How does a small helical protein grip a surface crowded with charge? The target here, the antitoxin protein of a toxin-antitoxin system from Dermacoccaceae, presents a site where acidic side chains mingle with a few basic ones and a pair of tyrosines. Charged groups are comfortable in water, so a binder that covers them has to offer good partners in return.

Target sequence: MTDQTGKPNDSEQDAATDAAQNVVDDVTSYEYSGDKDRIEHKLDEGLDQAGVELDSAEKKRVAQDIDALKDDEGAGTPDVERARPKE

The starting design, a 78-residue minibinder: MSKEARKALRKLRKMQKSPEIKKLDEEVKRLVKEKGISEKERDKLNKMINIIATNLLYERGLITKEQYEILIKRILAQ

In silico complex, binder last:
């Protein structure tokens, strides 16, 4: 249950961030060969299905990082900094 | 979802960069450009490649049976 401030509590924010990270891990694993537009589309689909949101700037950065992994095998999957439940 | 699922997905990503899987991926990219296959057909081909990669991981002893089942279920659920 959200508190009266309208902001998600720590447990809700942690769950949203974990769900978003799961989506990012899936897109990284399954869309390894797609271009940036396809990566962003799959992120949007996955985040929407998971019921979570990322800020536009963070989503663009994550998509760019996923695309960059094609050239850098040593890089890990992108980290999600902050996600929130969708309305 | 689970720590086991995340470990398995990381190993799948590494297998996708192997020469065997890269060859399959290059063939799919050629089909997309030369024959104009639909987005749904491209999705099906990517699923097939990911299943092949998962089978190779299991055959080579790089993942457990539990991890294999996790990966197959997640790939098919996409």
């Amino acid at each position: 249950m959200t508190d009266q401030t309208g902001k998600p509590n720590d447990s809700e924010q942690d769950a949203a961030t974990d769900a978003a990270q799961n989506v990012v891990d899936d897109v990284t694993s399954y869309e390894y060969s797609g271009d940036k537009d396809r990566i962003e589309h799959k992120l949007d689909e996955g985040l929407d299905q998971a019921g979570v949101e990322l800020d536009s700037a963070e989503k663009k950065r994550v998509a760019q990082d996923i695309d960059a992994l094609k050239d850098d095998e040593g890089a890990g999957t992108p980290d999600v900094e902050r996600a929130r439940p969708k309305e | 979802m689970s720590k086991e699922a995340r470990k398995a997905l990381r190993k799948l990503r590494k297998m996708q960069k192997s020469p065997e899987i890269k060859k399959l991926d290059e063939e799919v990219k050629r089909l997309v450009k030369e024959k104009g296959i639909s987005e749904k057909e491209r999705d099906k081909l990517n699923k097939m490649i990911n299943i092949i990669a998962t089978n190779l991981l299991y055959e080579r002893g790089l993942i457990t049976k539990e991890q294999y089942e996790i990966l197959i279920k997640r790939i098919l659920a996409q």

All structures and binding outcomes here are computed, and it would take experiments to confirm them. Each design is made from, and compared with, the best one so far, called the working design.

Q: What does I21V/Q78F do, trimming a side chain in the binder's helix 2 and putting a ring at its C-terminus?

A: This design is predicted to bind better, and becomes the working design. Binder I21 only grazes target Y32, and V21 has no lasting contact. Q78 rests against target Y30, whereas F78 spreads across D26, V27, Y30, E31 and K42. The broader packing looks useful, but this comparison cannot separate the two mutations.

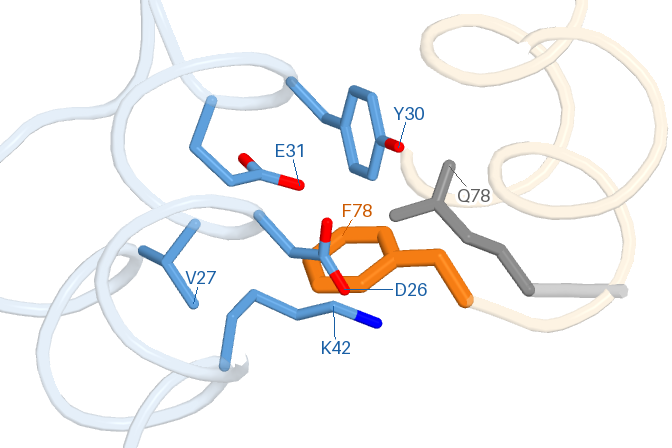
Q78F, with the old side chain in gray, the new one in orange, and target D26, V27, Y30, E31 and K42 in blue. Dashes in these pictures mark polar contacts in a single prediction; the text counts only contacts that most of the models share.

Q: How does N50H, in the binder's helix 3, fare?

A: It is predicted to bind worse. Binder N50 lies against target Y30 and hydrogen bonds to its backbone. With histidine, the complex has no reliable modelled arrangement, so a poor fit for the larger ring is only an inference. N50 stays.

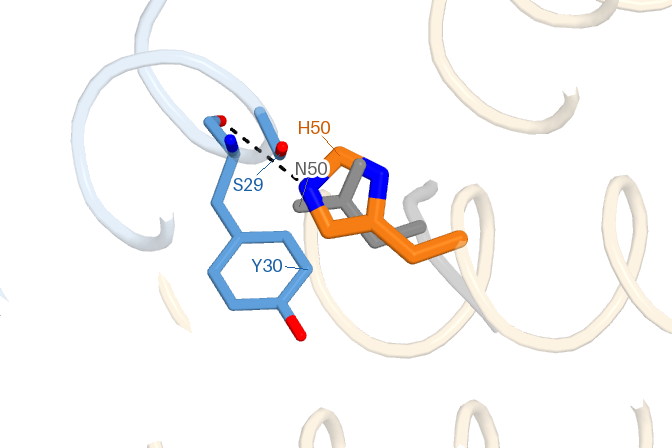
N50H beside target S29 and Y30.

Q: What if F78Q restores the binder's original C-terminus while V21 remains?

A: Predicted binding is worse, so F78 is kept. Glutamine hydrogen bonds to target D26 and still touches Y30, but gives up V27, E31 and K42. This isolates position 78 and suggests that the ring's broad coverage is worth more than the polar bond.

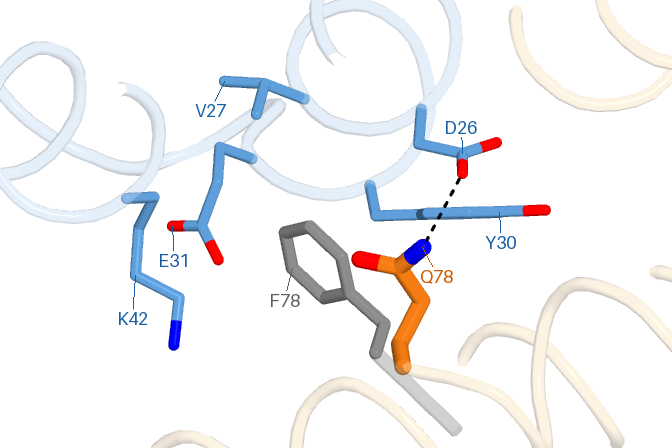
F78Q among target D26, V27, Y30, E31 and K42.

Q: What comes of D43E, which lengthens an acid in helix 3?

A: The design is predicted to bind far worse and is dropped. Binder D43 forms salt bridges with target R38 and K42, while the glutamate variant cannot be placed with confidence. Since the charge is unchanged, reach and geometry probably matter here.

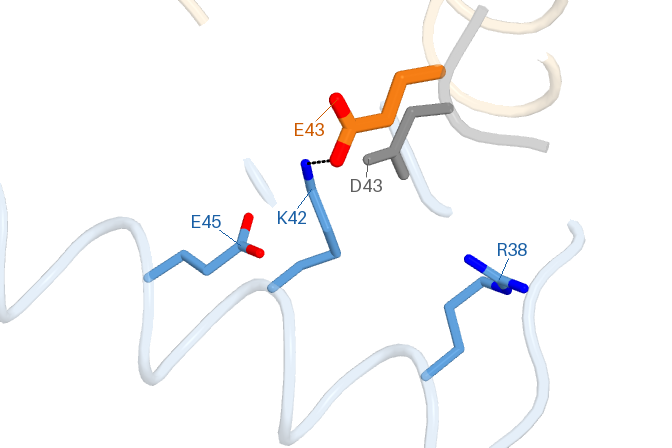
D43E near target R38, K42 and E45.

Q: And E39W, one turn earlier on that helix?

A: Binding is predicted to be far worse, and E39 stays. This binder glutamate pairs with target R38, a salt bridge that neutral tryptophan cannot make. Losing it is a plausible cause, though the variant's position on the target is uncertain.

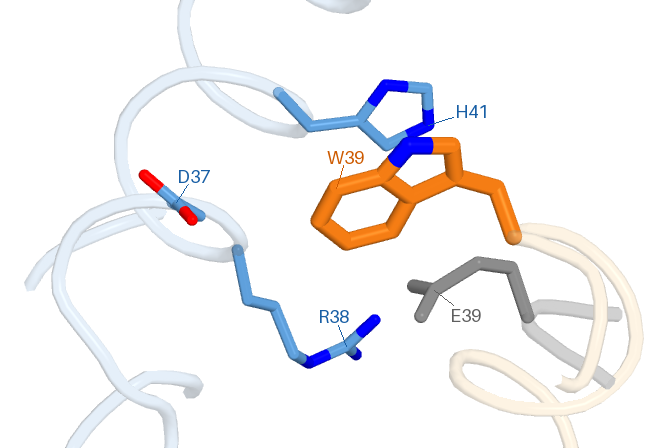
E39W with target D37, R38 and H41.

Q: What happens when D43Q puts an amide in helix 3?

A: This design is also predicted to bind far worse, with no dependable bound structure. Glutamine is longer than aspartate and lacks the charge to pair with target R38 and K42. Taken with D43E, this points to a need for a short acid, and binder D43 is retained.

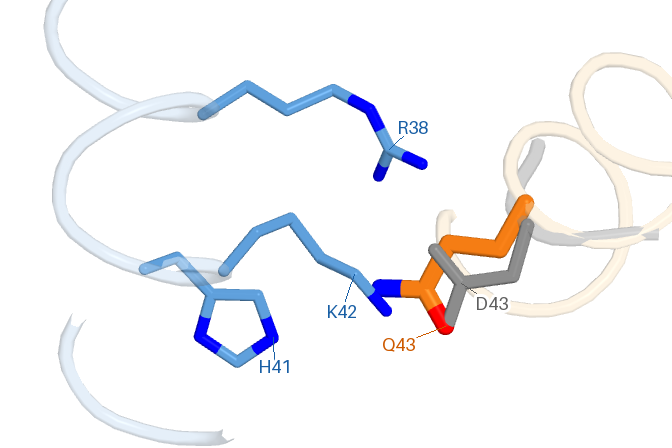
D43Q, overlaid on the earlier design's pose, with target R38, H41 and K42.

Q: What is the effect of M1S, at the binder's N-terminus?

A: It is predicted to bind better and joins the working design. Binder M1 lies against target N22 and D25, while the small, polar serine has no persistent partner. Elsewhere, binder K17 gains a salt bridge to target E73, and the backbone of binder L9 bonds to target S29. Other contacts disappear, however, so the interface offers no clear explanation.

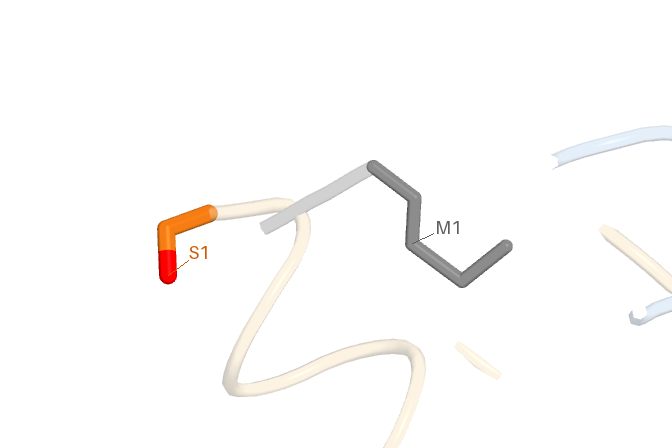
M1S, with the earlier binder overlaid on the variant's pose and no target residue near enough to draw.

Q: With S1 in place, how does the C-terminal mutation F78Q turn out?

A: Far worse binding is predicted, and F78 remains. Without the ring that covers target Y30 and its neighbours, the binder has no convincing placement. That fits a role for phenylalanine as an anchor.

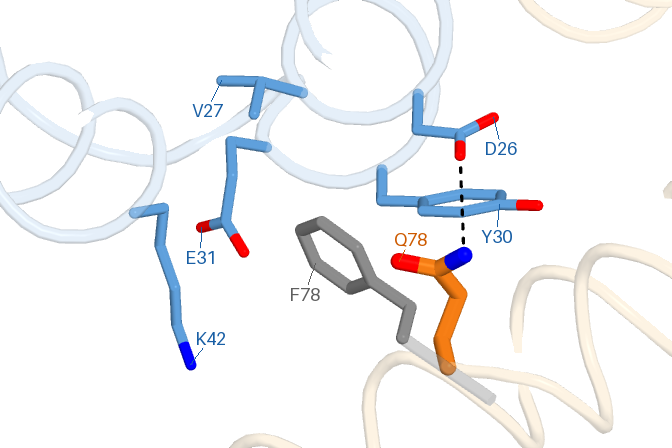
F78Q shown against target D26, V27, Y30, E31 and K42.

Q: What about R42W/N50L, two hydrophobic mutations in helix 3?

A: The pair is predicted to bind worse, and neither is kept. Binder R42 lies against target R38 despite their shared positive charge, and W42 keeps that contact without the repulsion. Binder L50 still touches target Y30, but its side chain cannot make asparagine's hydrogen bond to the backbone. That loss may outweigh any electrostatic relief, although either mutation could be responsible.

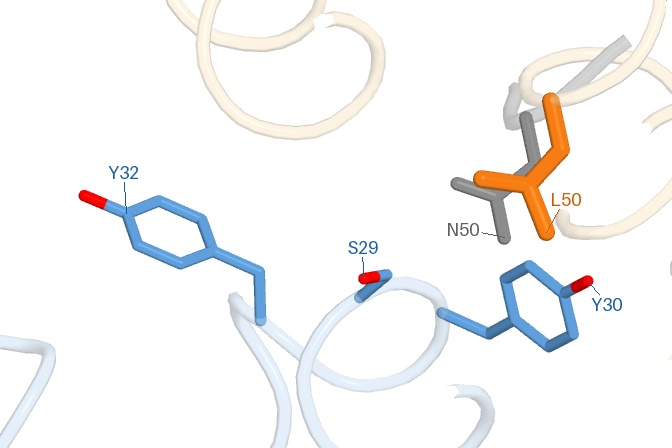
N50L alongside target S29, Y30 and Y32.

Q: What does V21I do, returning helix 2 to its starting sequence?

A: The result is predicted to bind better, so I21 is back in the working design. Neither side chain holds a steady contact with the target. Binder R6 and R13 gain hydrogen bonds to target T77 and S29, respectively, so isoleucine may act indirectly, through the binder's own packing. The earlier gain from I21V/Q78F therefore seems to belong to F78.

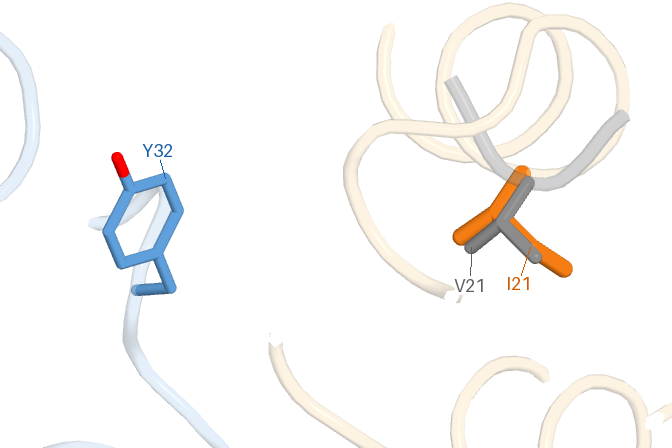
V21I and target Y32.

Q: How does the binder respond to L71R in helix 4?

A: It is predicted to bind far worse, so leucine stays. Binder L71 only brushes target Y30, yet the arginine variant yields no trustworthy complex. So light a contact explains little; perhaps a long, charged side chain disturbs nonpolar packing near the tyrosine or within the binder.

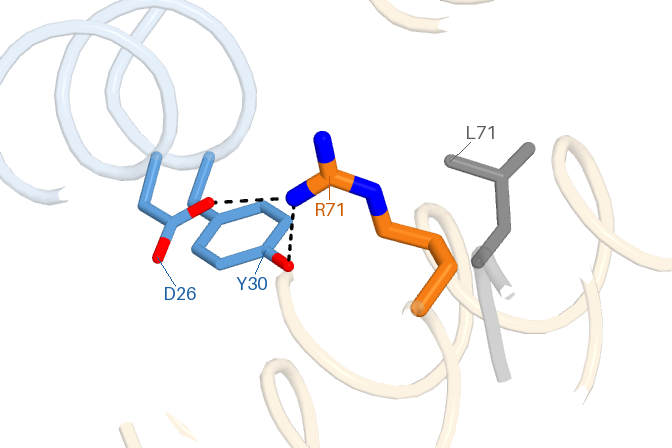
L71R near target D26 and Y30.

Q: What follows from F78L, which makes the C-terminal side chain aliphatic?

A: Predicted binding gets worse, and the mutation is set aside. Leucine keeps contact with target Y30 but loses D26, V27, E31 and K42. Hydrophobicity alone seems insufficient: a broad, flat ring can also lie along the carbon portions of the surrounding charged residues.

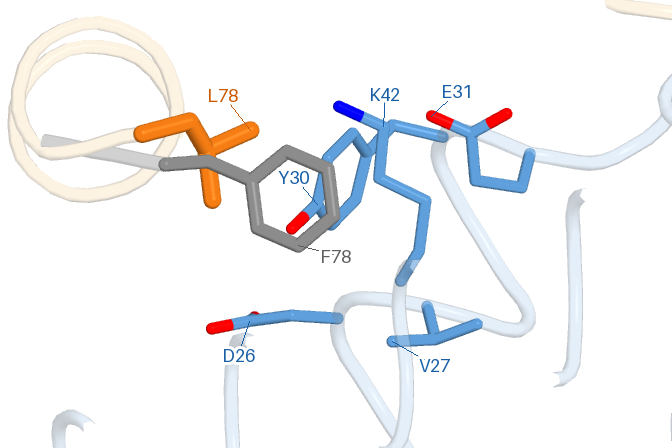
F78L with target D26, V27, Y30, E31 and K42.

Q: Where does Q16M, in helix 1, lead?

A: To a design predicted to bind worse, which is not carried forward. Binder Q16 hydrogen bonds to the backbone of target S29, and methionine trades that for packing against Y32. The hydrogen bonds from binder R6 to target T77 and from binder R13 to target S29 also vanish. The new contacts apparently do not repay these losses.

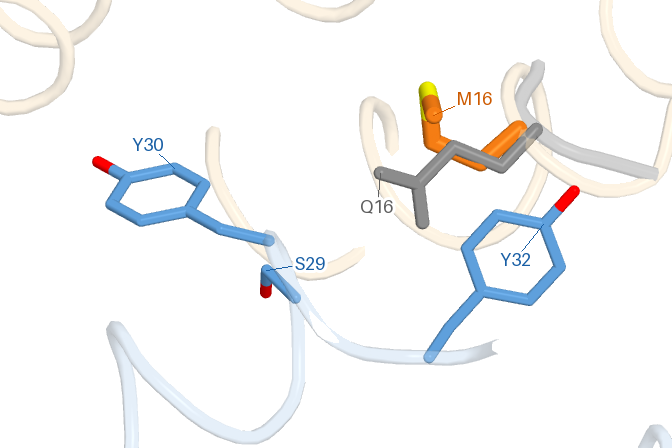
Q16M beside target S29, Y30 and Y32.

Q: And Q16H, at the same position?

A: This one is predicted to bind better and becomes the working design. Histidine also exchanges the bond to target S29 for contact with Y32, but here binder R6 and R13 keep their hydrogen bonds. R13 additionally reaches target Y32, while binder V28 and R42 gain contacts with target S33. Since methionine touches Y32 too, the advantage may lie in how a compact, polar ring fits among its neighbours.

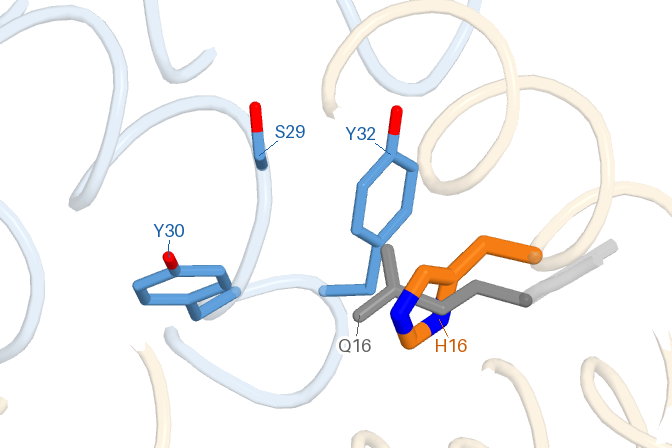
Q16H beside target S29, Y30 and Y32.

Q: Now that the binder carries H16 and I21, what does F78Q do?

A: It is predicted to bind far worse. Of the target patch under phenylalanine, glutamine touches only Y30. The gains elsewhere evidently cannot substitute for this packing, and F78 stays.

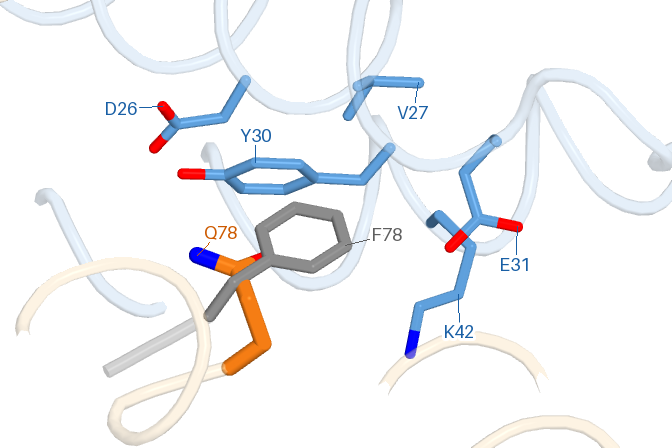
F78Q in view of target D26, V27, Y30, E31 and K42.

Q: How does R13H, in helix 1, compare?

A: Its predicted binding is far worse, so R13 is retained. The binder's arginine stretches across target T28, S29, Y32 and T77 and hydrogen bonds to S29, whereas histidine meets only Y32. It is probably too short to span these separate stretches of the target chain.

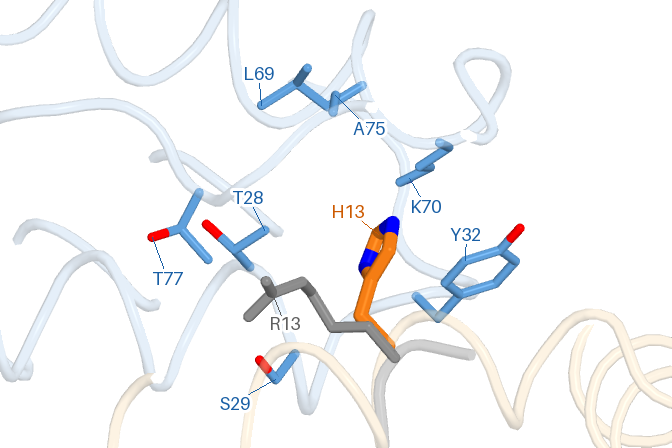
R13H with nearby target residues, including T28, S29, Y32 and T77.

Q: What happens with F78S, a small polar residue at the C-terminus?

A: The design is predicted to bind far worse and is discarded. Serine retains only target Y30 from the ring's contacts, and binder R13 loses its hydrogen bond to target S29. Like glutamine and leucine, serine appears unable to cover this patch.

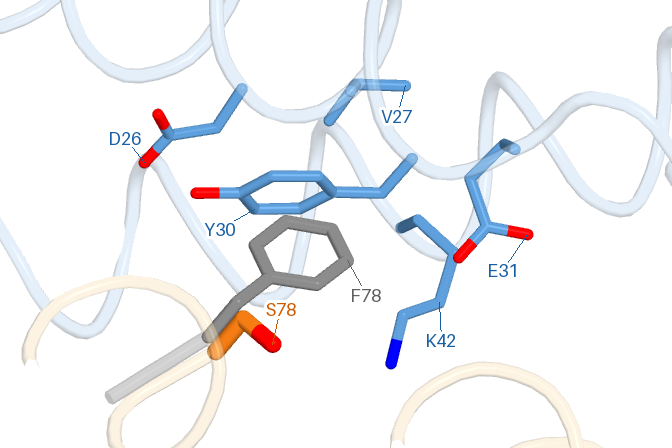
F78S among target D26, V27, Y30, E31 and K42.

Q: What does N50H do in helix 3 of the current working design?

A: Here it is predicted to bind far worse, and N50 is kept. Histidine touches target Y30 and Y32 but lacks asparagine's hydrogen bond to the Y30 backbone. Binder R6 and R13 lose hydrogen bonds as well. Extra packing seems a poor trade for a well-placed amide.

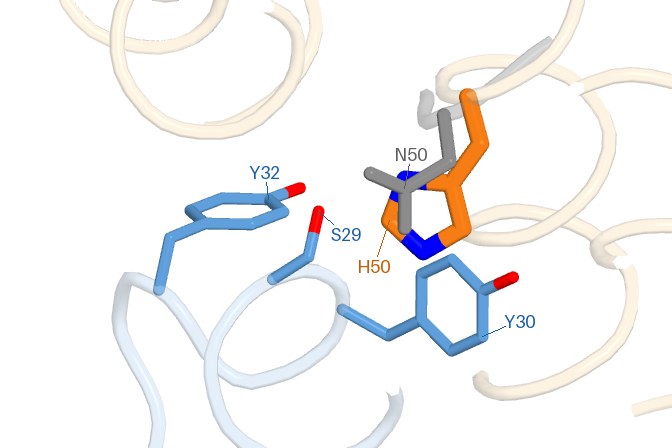
N50H with target S29, Y30 and Y32.

The best design overall carries M1S/Q16H/Q78F. It is predicted to bind far better than the start, with a confidently modelled interface.

Its sequence: SSKEARKALRKLRKMHKSPEIKKLDEEVKRLVKEKGISEKERDKLNKMINIIATNLLYERGLITKEQYEILIKRILAF

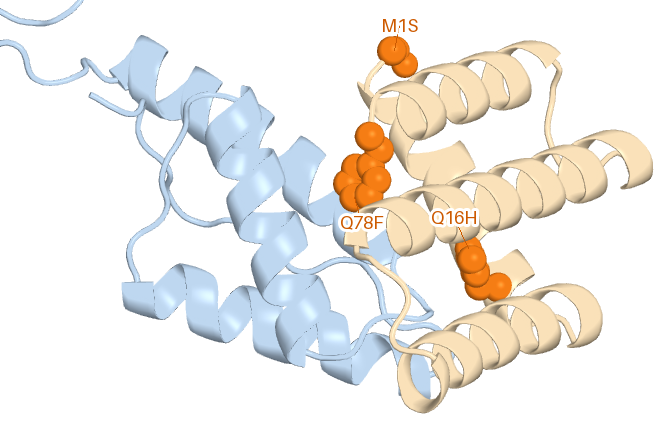
The whole final complex, with the target pale blue, the binder pale orange, and the side chains changed by M1S/Q16H/Q78F as orange spheres.

The predictions favor a binder that surrounds the target's tyrosines. Binder L9, L12 and I75 supply nonpolar surface around target Y30, while binder N50 offers a small amide to its backbone. Phenylalanine at binder position 78 covers Y30 and the adjoining patch, outperforming glutamine, leucine and serine. Near target Y32, the preferred binder residues are histidine at 16 and a long arginine at 13. Serine at 1 and isoleucine at 21 are favored too, without steady target contacts to explain why.

Around that core, the predictions favor matched charges: binder E39 against target R38, a short acid at binder 43 against target R38 and K42, and, though never varied here, binder R6 and R74 against target D25 and D26. They argue against removing those binder acids, lengthening D43, shortening R13, putting arginine at 71, or giving up the hydrogen bond of N50 for a bulkier side chain.